# Shaping a nanobody against a HEPN domain protein

The target is a HEPN domain-containing protein from Hyphomicrobiales, and the sequence here may be just one domain of it.

Target sequence: MDLVLNQLRCEETALTRSGPSKPSDARHGANRLIIARGFLESAKLQISSAQAGTLGNPIAATVVNAAIAYTDALTATFANKINQNDHAAVIKTLRDALGNRLPKSQETRLTRILGNKDLAQYGGRFMLLSDAESLFEQLKEYAEWVENEMIRR

The binder is a 123-residue nanobody, numbered sequentially along its chain rather than by an antibody scheme.

Starting binder: QVQLQESGGGLVQPGGSLRLSCAASGDLSGALSVGWYRQAPGHQRELVAVKLYIGSPKYTESVKGRFTISRDNARKMVYLQMNSLKPEDTAVYYCNAHILLRDSPRGDTEDYWGQGTQVTVSS

Predicted starting complex, target first:
């Protein structure tokens, strides 16, 4: 109960602040990494349990959340920043935090993953299970890069 | 804090197999990597195998195709399956976990090591 209320309070604060990222401590980065892994495992479980005709939209939303959390883990750890849940702000924050350390291929991959947030959430179209599976493969590649960067420091 | 305990070492003939086990106590959820290192007398400790949370394991060239690292998260175990053992594999083998510290304001990491288990390959 208290965890849920605290989470809602934190989300309210983030929603009332638009614009650039906020400073954060590195404890947040470690927590975001663990949360990102949770989303990744949830997406994996949804895929493994899926039957023919399963909509991809909820899986894709889970994949997008994982990518955001993985990115937050990096930016909190390297630059003491978190994003404001805007996908354009997420990419800018990552670029600012890592500079030349950010490979163009990974920035492009993240952009592709986050671009499907709008389709999965606001579009009037169903997403195929196979489309969500493709996004999950992109997530795994991004996550592997993030995990490796957390070691390299 | 994490504590690591190796087991499964011993004396084995060339061509034989051993399975090393590493039991972890404590929370490995923040572990960036788990791995195995070895140290032969007169040599520096060297990487044998490492596994990140996701992605393919990585091995030093001399053990590729013969050794396999695996992880059982439910049992909090890390394993090293060693096949086709050679006298050159004789060493003390150490389990390692590289962990992102949750209470560090700078996002520091720390390595945790087991005490080692001896592997001896001789006829």
């Amino acid at each position: 109960m208290d965890l849920v209320l605290n989470q809602l309070r934190c989300e309210e604060t983030a929603l009332t602040r638009s614009g650039p990222s906020k400073p954060s401590d590195a404890r947040h980065g470690a927590n975001r990494l663990i949360i990102a892994r949770g989303f990744l495992e949830s997406a994996k479980l949804q895929i493994s349990s899926a039957q023919a005709g399963t909509l991809g939209n909820p899986i894709a939303a889970t994949v997008v959340n994982a990518a955001i959390a993985y990115t937050d883990a990096l930016t909190a750890t390297f630059a003491n920043k978190i994003n404001q849940n805007d996908h354009a702000a997420v990419i800018k924050t990552l670029r600012d935090a890592l500079g030349n350390r950010l490979p163009k291929s990974q920035e492009t991959r993240l952009t592709r993953i986050l671009g499907n947030k709008d389709l999965a959430q606001y579009g009037g179209r169903f997403m195929l299970l196979s489309d969500a599976e493709s996004l999950f493969e992109q997530l795994k590649e991004y996550a592997e890069w993030v995990e490796n960067e957390m070691i390299r420091r | 804090q994490v504590q690591l305990q190796e087991s499964g070492g011993g004396l084995v003939q060339p061509g034989g197999s051993l399975r090393l086990s590493c039991a972890a106590s404590g929370d490995l959820s923040g572990a960036l990597s788990v791995g195995w290192y070895r140290q032969a007398p007169g040599h520096q400790r060297e990487l044998v195998a490492v596994k990140l949370y996701i992605g393919s394991p990585k091995y030093t060239e001399s053990v590729k195709g013969r050794f396999t690292i695996s992880r059982d998260n439910a049992r909090k175990m890390v394993y090293l399956q060693m096949n086709s053992l050679k006298p050159e594999d004789t060493a003390v083998y150490y389990c390692n976990a590289h962990i992102l510290l949750r209470d560090s304001p700078r996002g520091d990491t720390e390595d945790y090591w087991g005490q080692g288990t001896q592997v001896t390959v001789s006829s």

The site is mostly helical, drawing on target residues 24 to 41 and 140 to 153, with Tyr70 alongside. It mixes nonpolar side chains such as Ile34, Met150 and Ile151 with charged ones such as Arg37, Glu41 and Glu144. Every structure and binding effect described here is computed, not measured.

Each round changes one binder residue in the best design so far, which we call the reference.

## 1. Histidine 98 to phenylalanine

Changing histidine 98 to phenylalanine in CDR3 makes a far poorer predicted binder. The histidine has no consistent contact with the target, and the variant cannot be placed reliably. With no obvious interaction lost, the contacts leave this unexplained. The starting design remains the reference.

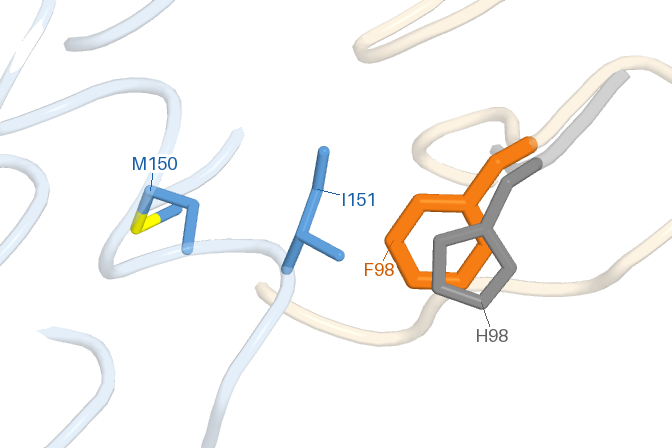
Histidine 98 to phenylalanine, overlaid on the earlier pose near target Met150 and Ile151, with the old side chain gray, the new one orange and target residues blue. Here and below, any dashes link polar atoms that lie close in one sampled model; only those that persist from model to model count as bonds in the text.

## 2. Leucine 52 to arginine

With leucine 52 changed to arginine in CDR2, predicted affinity rises. The leucine lies against target Glu147, Asn148 and Ile151, a largely polar patch. Arginine keeps the Ile151 contact and adds a salt bridge to Glu144 and a hydrogen bond to Asn148. It probably suits the spot because its stem can pack while its charged tip finds partners. This becomes the reference.

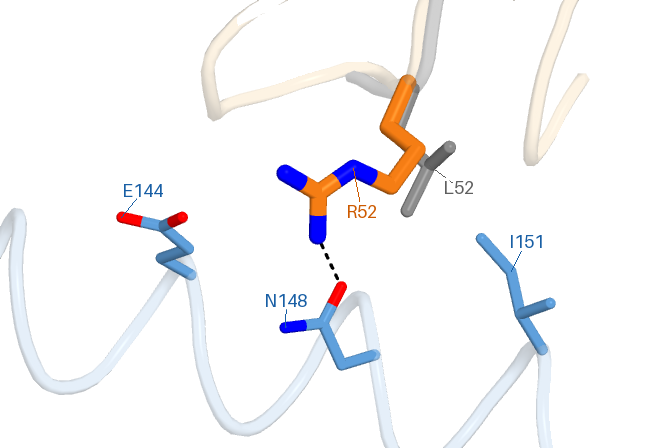
Leucine 52 to arginine beside target Glu144, Asn148 and Ile151, with the old binder overlaid on the new pose.

## 3. Histidine 98 to phenylalanine, with Arg52 present

On this background, histidine 98 to phenylalanine leaves predicted affinity about level. The ring now rests against target Arg9 and Ile151, where histidine makes no lasting contact, but gains nothing by it. Perhaps binder Arg52 steadies the complex enough to tolerate a change that was so costly before. The reference keeps its histidine.

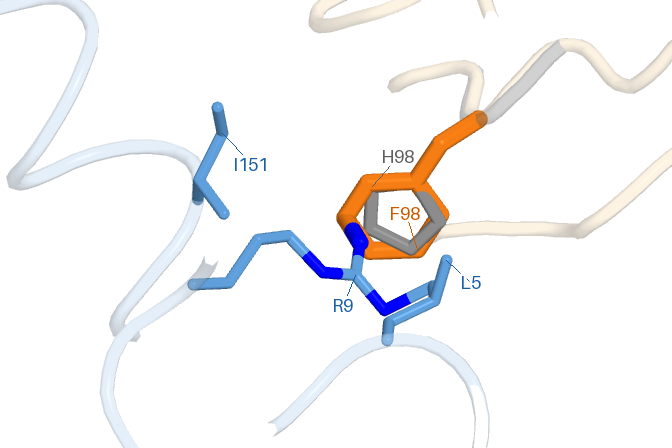
Histidine 98 to phenylalanine near target Leu5, Arg9 and Ile151, with the old binder overlaid on the new pose.

## 4. Tyrosine 53 to methionine

Tyrosine 53 to methionine, in CDR2, is far inferior by the score. The tyrosine lies against target Arg37 and Glu147 and hydrogen-bonds to Glu41. Methionine offers neither a flat ring nor a hydroxyl, which may be why no dependable pose emerges. Tyrosine stays.

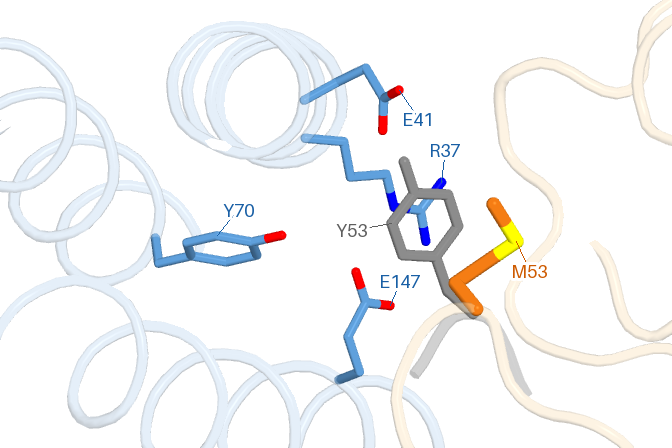
Tyrosine 53 to methionine among target Arg37, Glu41, Tyr70 and Glu147.

## 5. Serine 33 to leucine

Serine 33 to leucine, in CDR1, gives a better predicted binder. Serine does not engage the target consistently, whereas leucine reaches target Ile151, and that nonpolar pairing is the likely benefit. Binder Arg71 also comes close to target Arg37, a potentially repulsive approach that does not cancel the gain. Leu33 joins Arg52 in the reference.

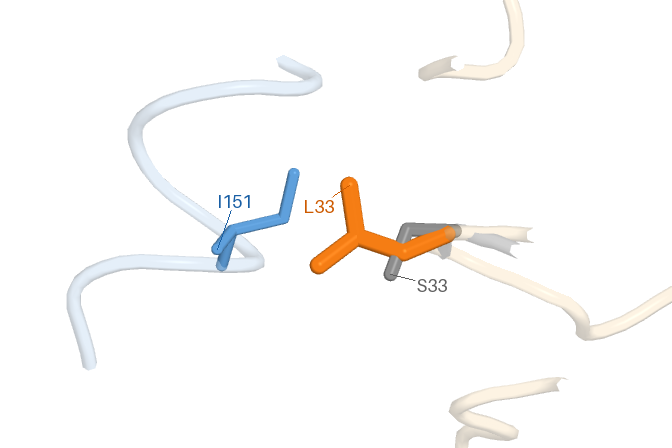
Serine 33 to leucine next to target Ile151.

## 6. Tyrosine 53 to serine

Predicted affinity falls sharply when we change tyrosine 53 to serine, and again there is no trustworthy pose. Serine has a hydroxyl but is probably too short to reach target Glu41 or cover Arg37 and Glu147. Together with methionine, this suggests that neither nonpolar bulk nor a hydroxyl alone replaces tyrosine. The reference stands.

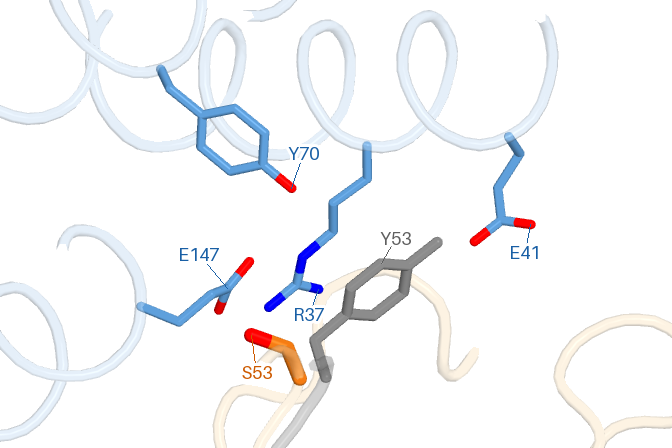
Tyrosine 53 to serine, overlaid on the earlier pose near target Arg37, Glu41, Tyr70 and Glu147.

## 7. Threonine 109 to tyrosine

In CDR3, threonine 109 to tyrosine is inferior by the score. Both residues only graze target Arg153, so the ring adds little interface. Elsewhere, binder Arg102 loses its hydrogen bond to target Asn31, hinting that the larger residue disturbs the loop. We keep threonine.

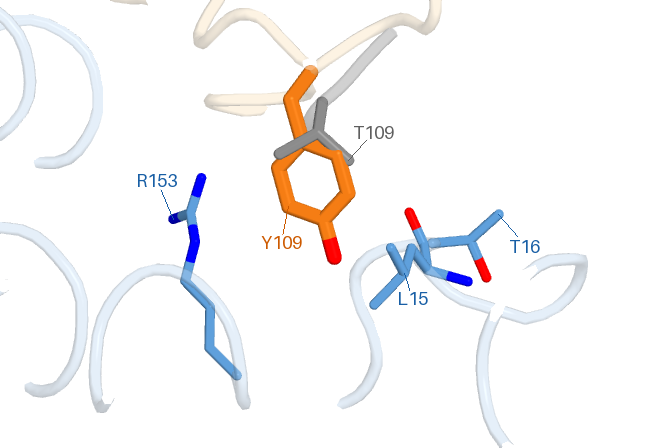
Threonine 109 to tyrosine near target Leu15, Thr16 and Arg153, with the old binder overlaid on the new pose.

## 8. Arginine 102 to valine

Arginine 102 to valine, also in CDR3, is about even by the score. Arginine hydrogen-bonds to target Asn31 and leans on Ile34, while valine only brushes these two, Arg27 and Ala30. Binder Arg71 is also no longer close to target Arg37, which might offset the loss. The hydrogen bond appears dispensable here, but with no gain the reference retains arginine.

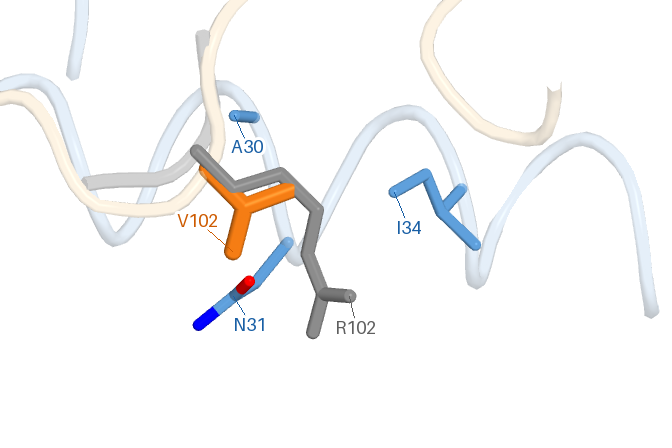
Arginine 102 to valine beside target Ala30, Asn31 and Ile34.

## 9. Isoleucine 54 to lysine

Changing isoleucine 54 to lysine in CDR2 yields a much poorer predicted binder. Isoleucine nestles against target Lys140, Ala143 and Glu144, and the variant finds no convincing placement. Despite their charged tips, those long target side chains have nonpolar stems, which with the alanine probably favor a compact hydrophobic partner. The change is dropped.

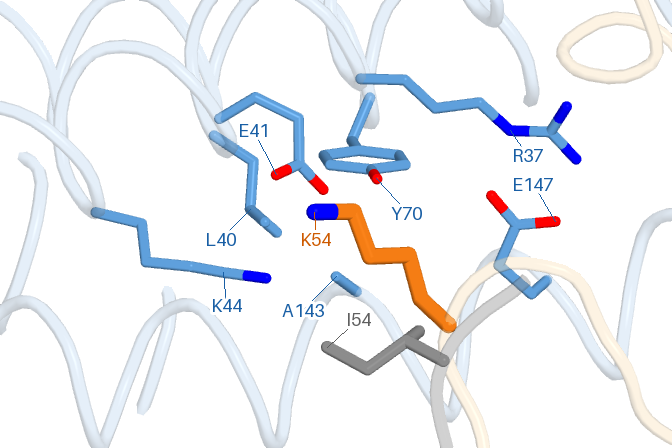
Isoleucine 54 to lysine, overlaid on the earlier pose near target Leu40, Glu41, Lys44, Ala143 and Glu147.

## 10. Glycine 55 to leucine

For glycine 55 to leucine, in CDR2, predicted affinity falls. Leucine turns a glancing contact with target Glu144 into real packing, but the pose shifts. Binder Tyr53 gains a hydrogen bond to the backbone of target Arg37, binder Ile54 meets target Leu40, and binder Arg71 moves away from target Arg37. However, binder Arg52 loses its salt bridge to target Glu144 and its packing against Asn148, which plausibly outweighs the gains. Glycine remains.

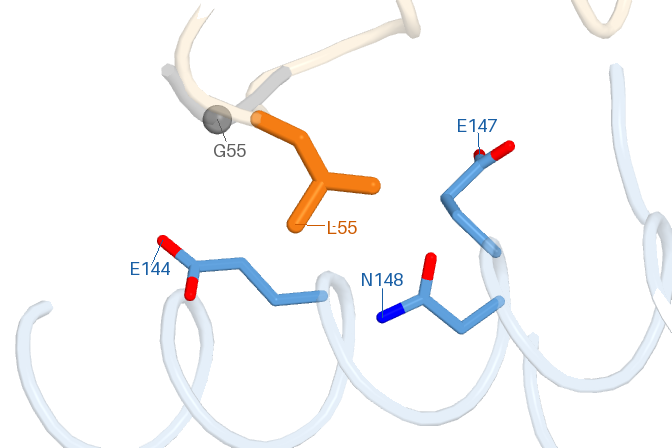
Glycine 55 to leucine near target Glu144, Glu147 and Asn148, with the old binder overlaid on the new pose.

## 11. Arginine 102 to tyrosine

Arginine 102 to tyrosine makes a poorer predicted binder. The hydrogen bond to target Asn31 and the packing on Ile34 give way to faint contacts with Arg27, Ala30 and Asn31. Valine gave up those interactions without a net cost, so their loss is not a full explanation, and the rigid ring may simply fit less well. The reference is unchanged.

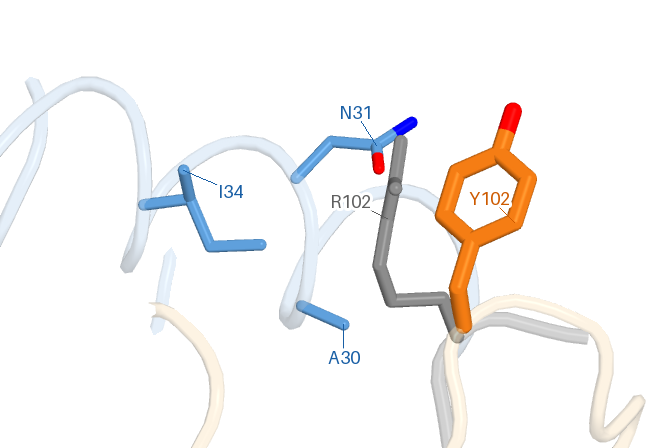
Arginine 102 to tyrosine beside target Ala30, Asn31 and Ile34.

## 12. Glycine 30 to threonine

Glycine 30 to threonine, in CDR1, is superior by the score. Glycine merely skims target Ile34 and Arg37, whereas threonine sits against Ile34. Its small branched side chain probably fills unused space, and may also stiffen the loop. The reference now carries Thr30, Leu33 and Arg52.

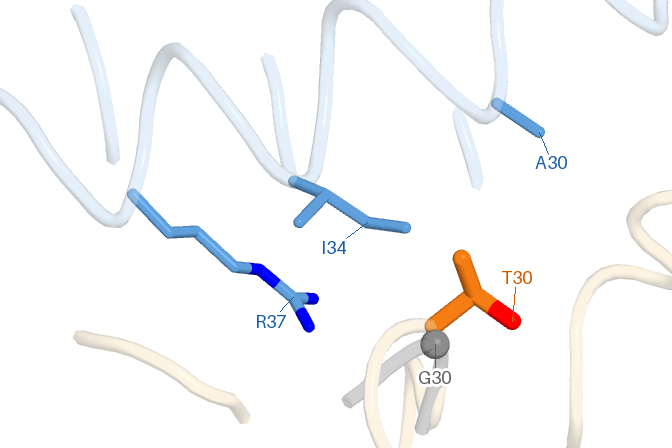
Glycine 30 to threonine near target Ala30, Ile34 and Arg37.

## 13. Leucine 100 to glutamate

When we change leucine 100 to glutamate in CDR3, predicted affinity falls. Glutamate preserves leucine's contact with target Ala30 and even adds packing and a salt bridge with Arg153. A likely cost is stripping water from a carboxylate beside a nonpolar surface, which a salt bridge does not always repay. Leucine is retained.

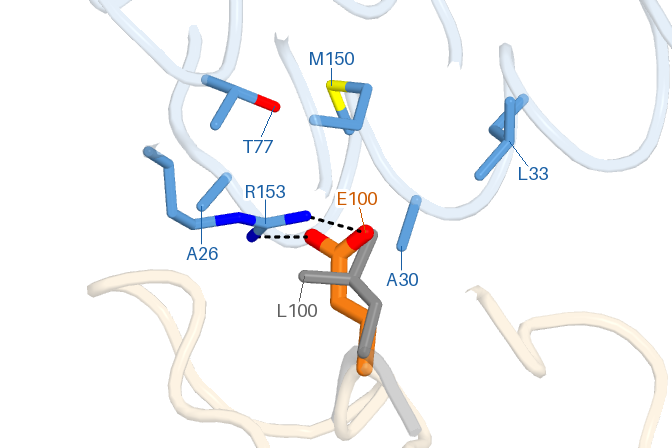
Leucine 100 to glutamate among target Ala26, Ala30, Leu33, Met150 and Arg153.

## 14. Isoleucine 54 to glutamine

Isoleucine 54 to glutamine is far inferior by the score. Isoleucine's fit against target Lys140, Ala143 and Glu144 gives way to an uncertain pose. Glutamine is neutral, so charge alone is unlikely to explain the lysine result. Both replacements are polar and lack isoleucine's branched shape. The reference holds.

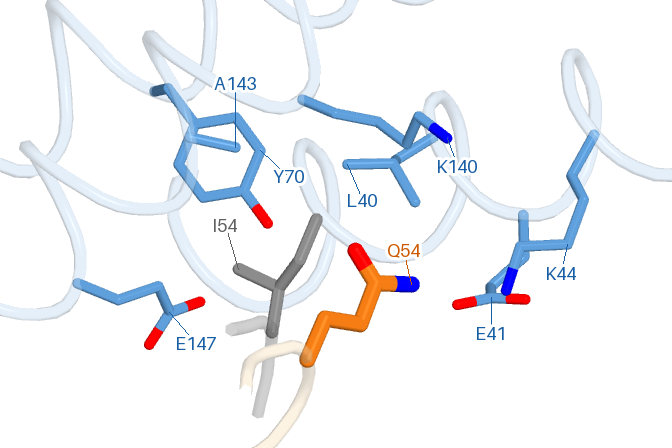
Isoleucine 54 to glutamine, overlaid on the earlier pose near target Leu40, Tyr70, Lys140, Ala143 and Glu147.

## 15. Leucine 32 to tyrosine

With leucine 32 changed to tyrosine in CDR1, predicted affinity falls steeply. Leucine tucks against target Met150 and Ile151, while the variant has no well-defined docking position. The longer ring and its hydroxyl may not fit this nonpolar patch. Leucine stays.

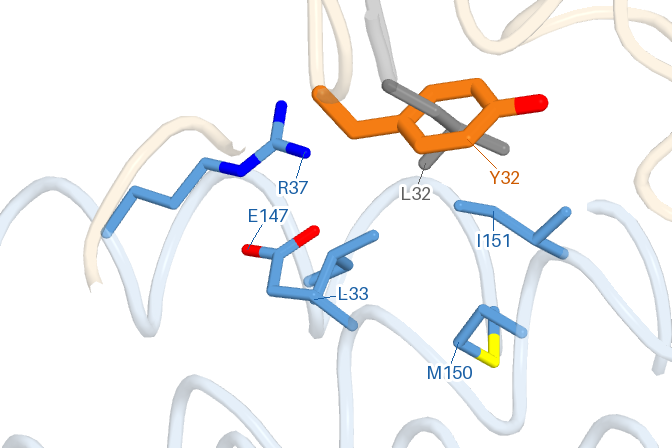
Leucine 32 to tyrosine among target Leu33, Arg37, Glu147, Met150 and Ile151.

## The resulting design

The best design overall is the reference from round 12, combining glycine 30 to threonine, serine 33 to leucine and leucine 52 to arginine. It is a far better predicted binder than the start, and its interface is modelled with confidence.

Final binder: QVQLQESGGGLVQPGGSLRLSCAASGDLSTALLVGWYRQAPGHQRELVAVKRYIGSPKYTESVKGRFTISRDNARKMVYLQMNSLKPEDTAVYYCNAHILLRDSPRGDTEDYWGQGTQVTVSS

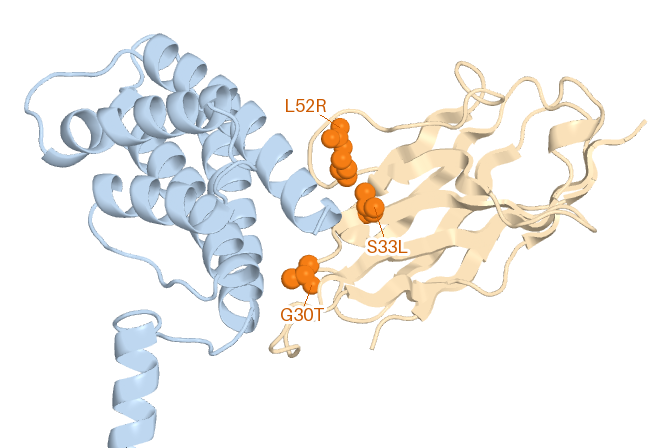
The whole final complex, with the target pale blue, the binder pale orange and side chains that differ from the start as orange spheres.

## What this target wants

In CDR2, the predictions favor a long, positive side chain at binder position 52 to reach target Glu144 and Asn148. They favor tyrosine at 53 to cover target Arg37 and bond to Glu41, a branched hydrophobic residue at 54 against target Ala143, and glycine at 55.

In CDR1, they favor leucines at 32 and 33 against the target's Met150 and Ile151 patch, and a small branched residue at 30 against target Ile34. The backbone of binder Ser29 and Ala31 hydrogen-bonds to target Arg37.

In CDR3, they favor nonpolar Leu100 against target Ala30, while position 102 accepts arginine or valine. The backbone of binder Pro105 and Gly107 hydrogen-bonds to target Ala26 and Arg153, respectively.

The predictions argue against replacing binder Tyr53, putting polar residues at 54 or glutamate at 100, adding bulk at 55, and placing tyrosine at 32, 102 or 109. Phenylalanine at 98 is neutral at best. They favor additions that match the neighboring target chemistry while leaving the existing anchors in place.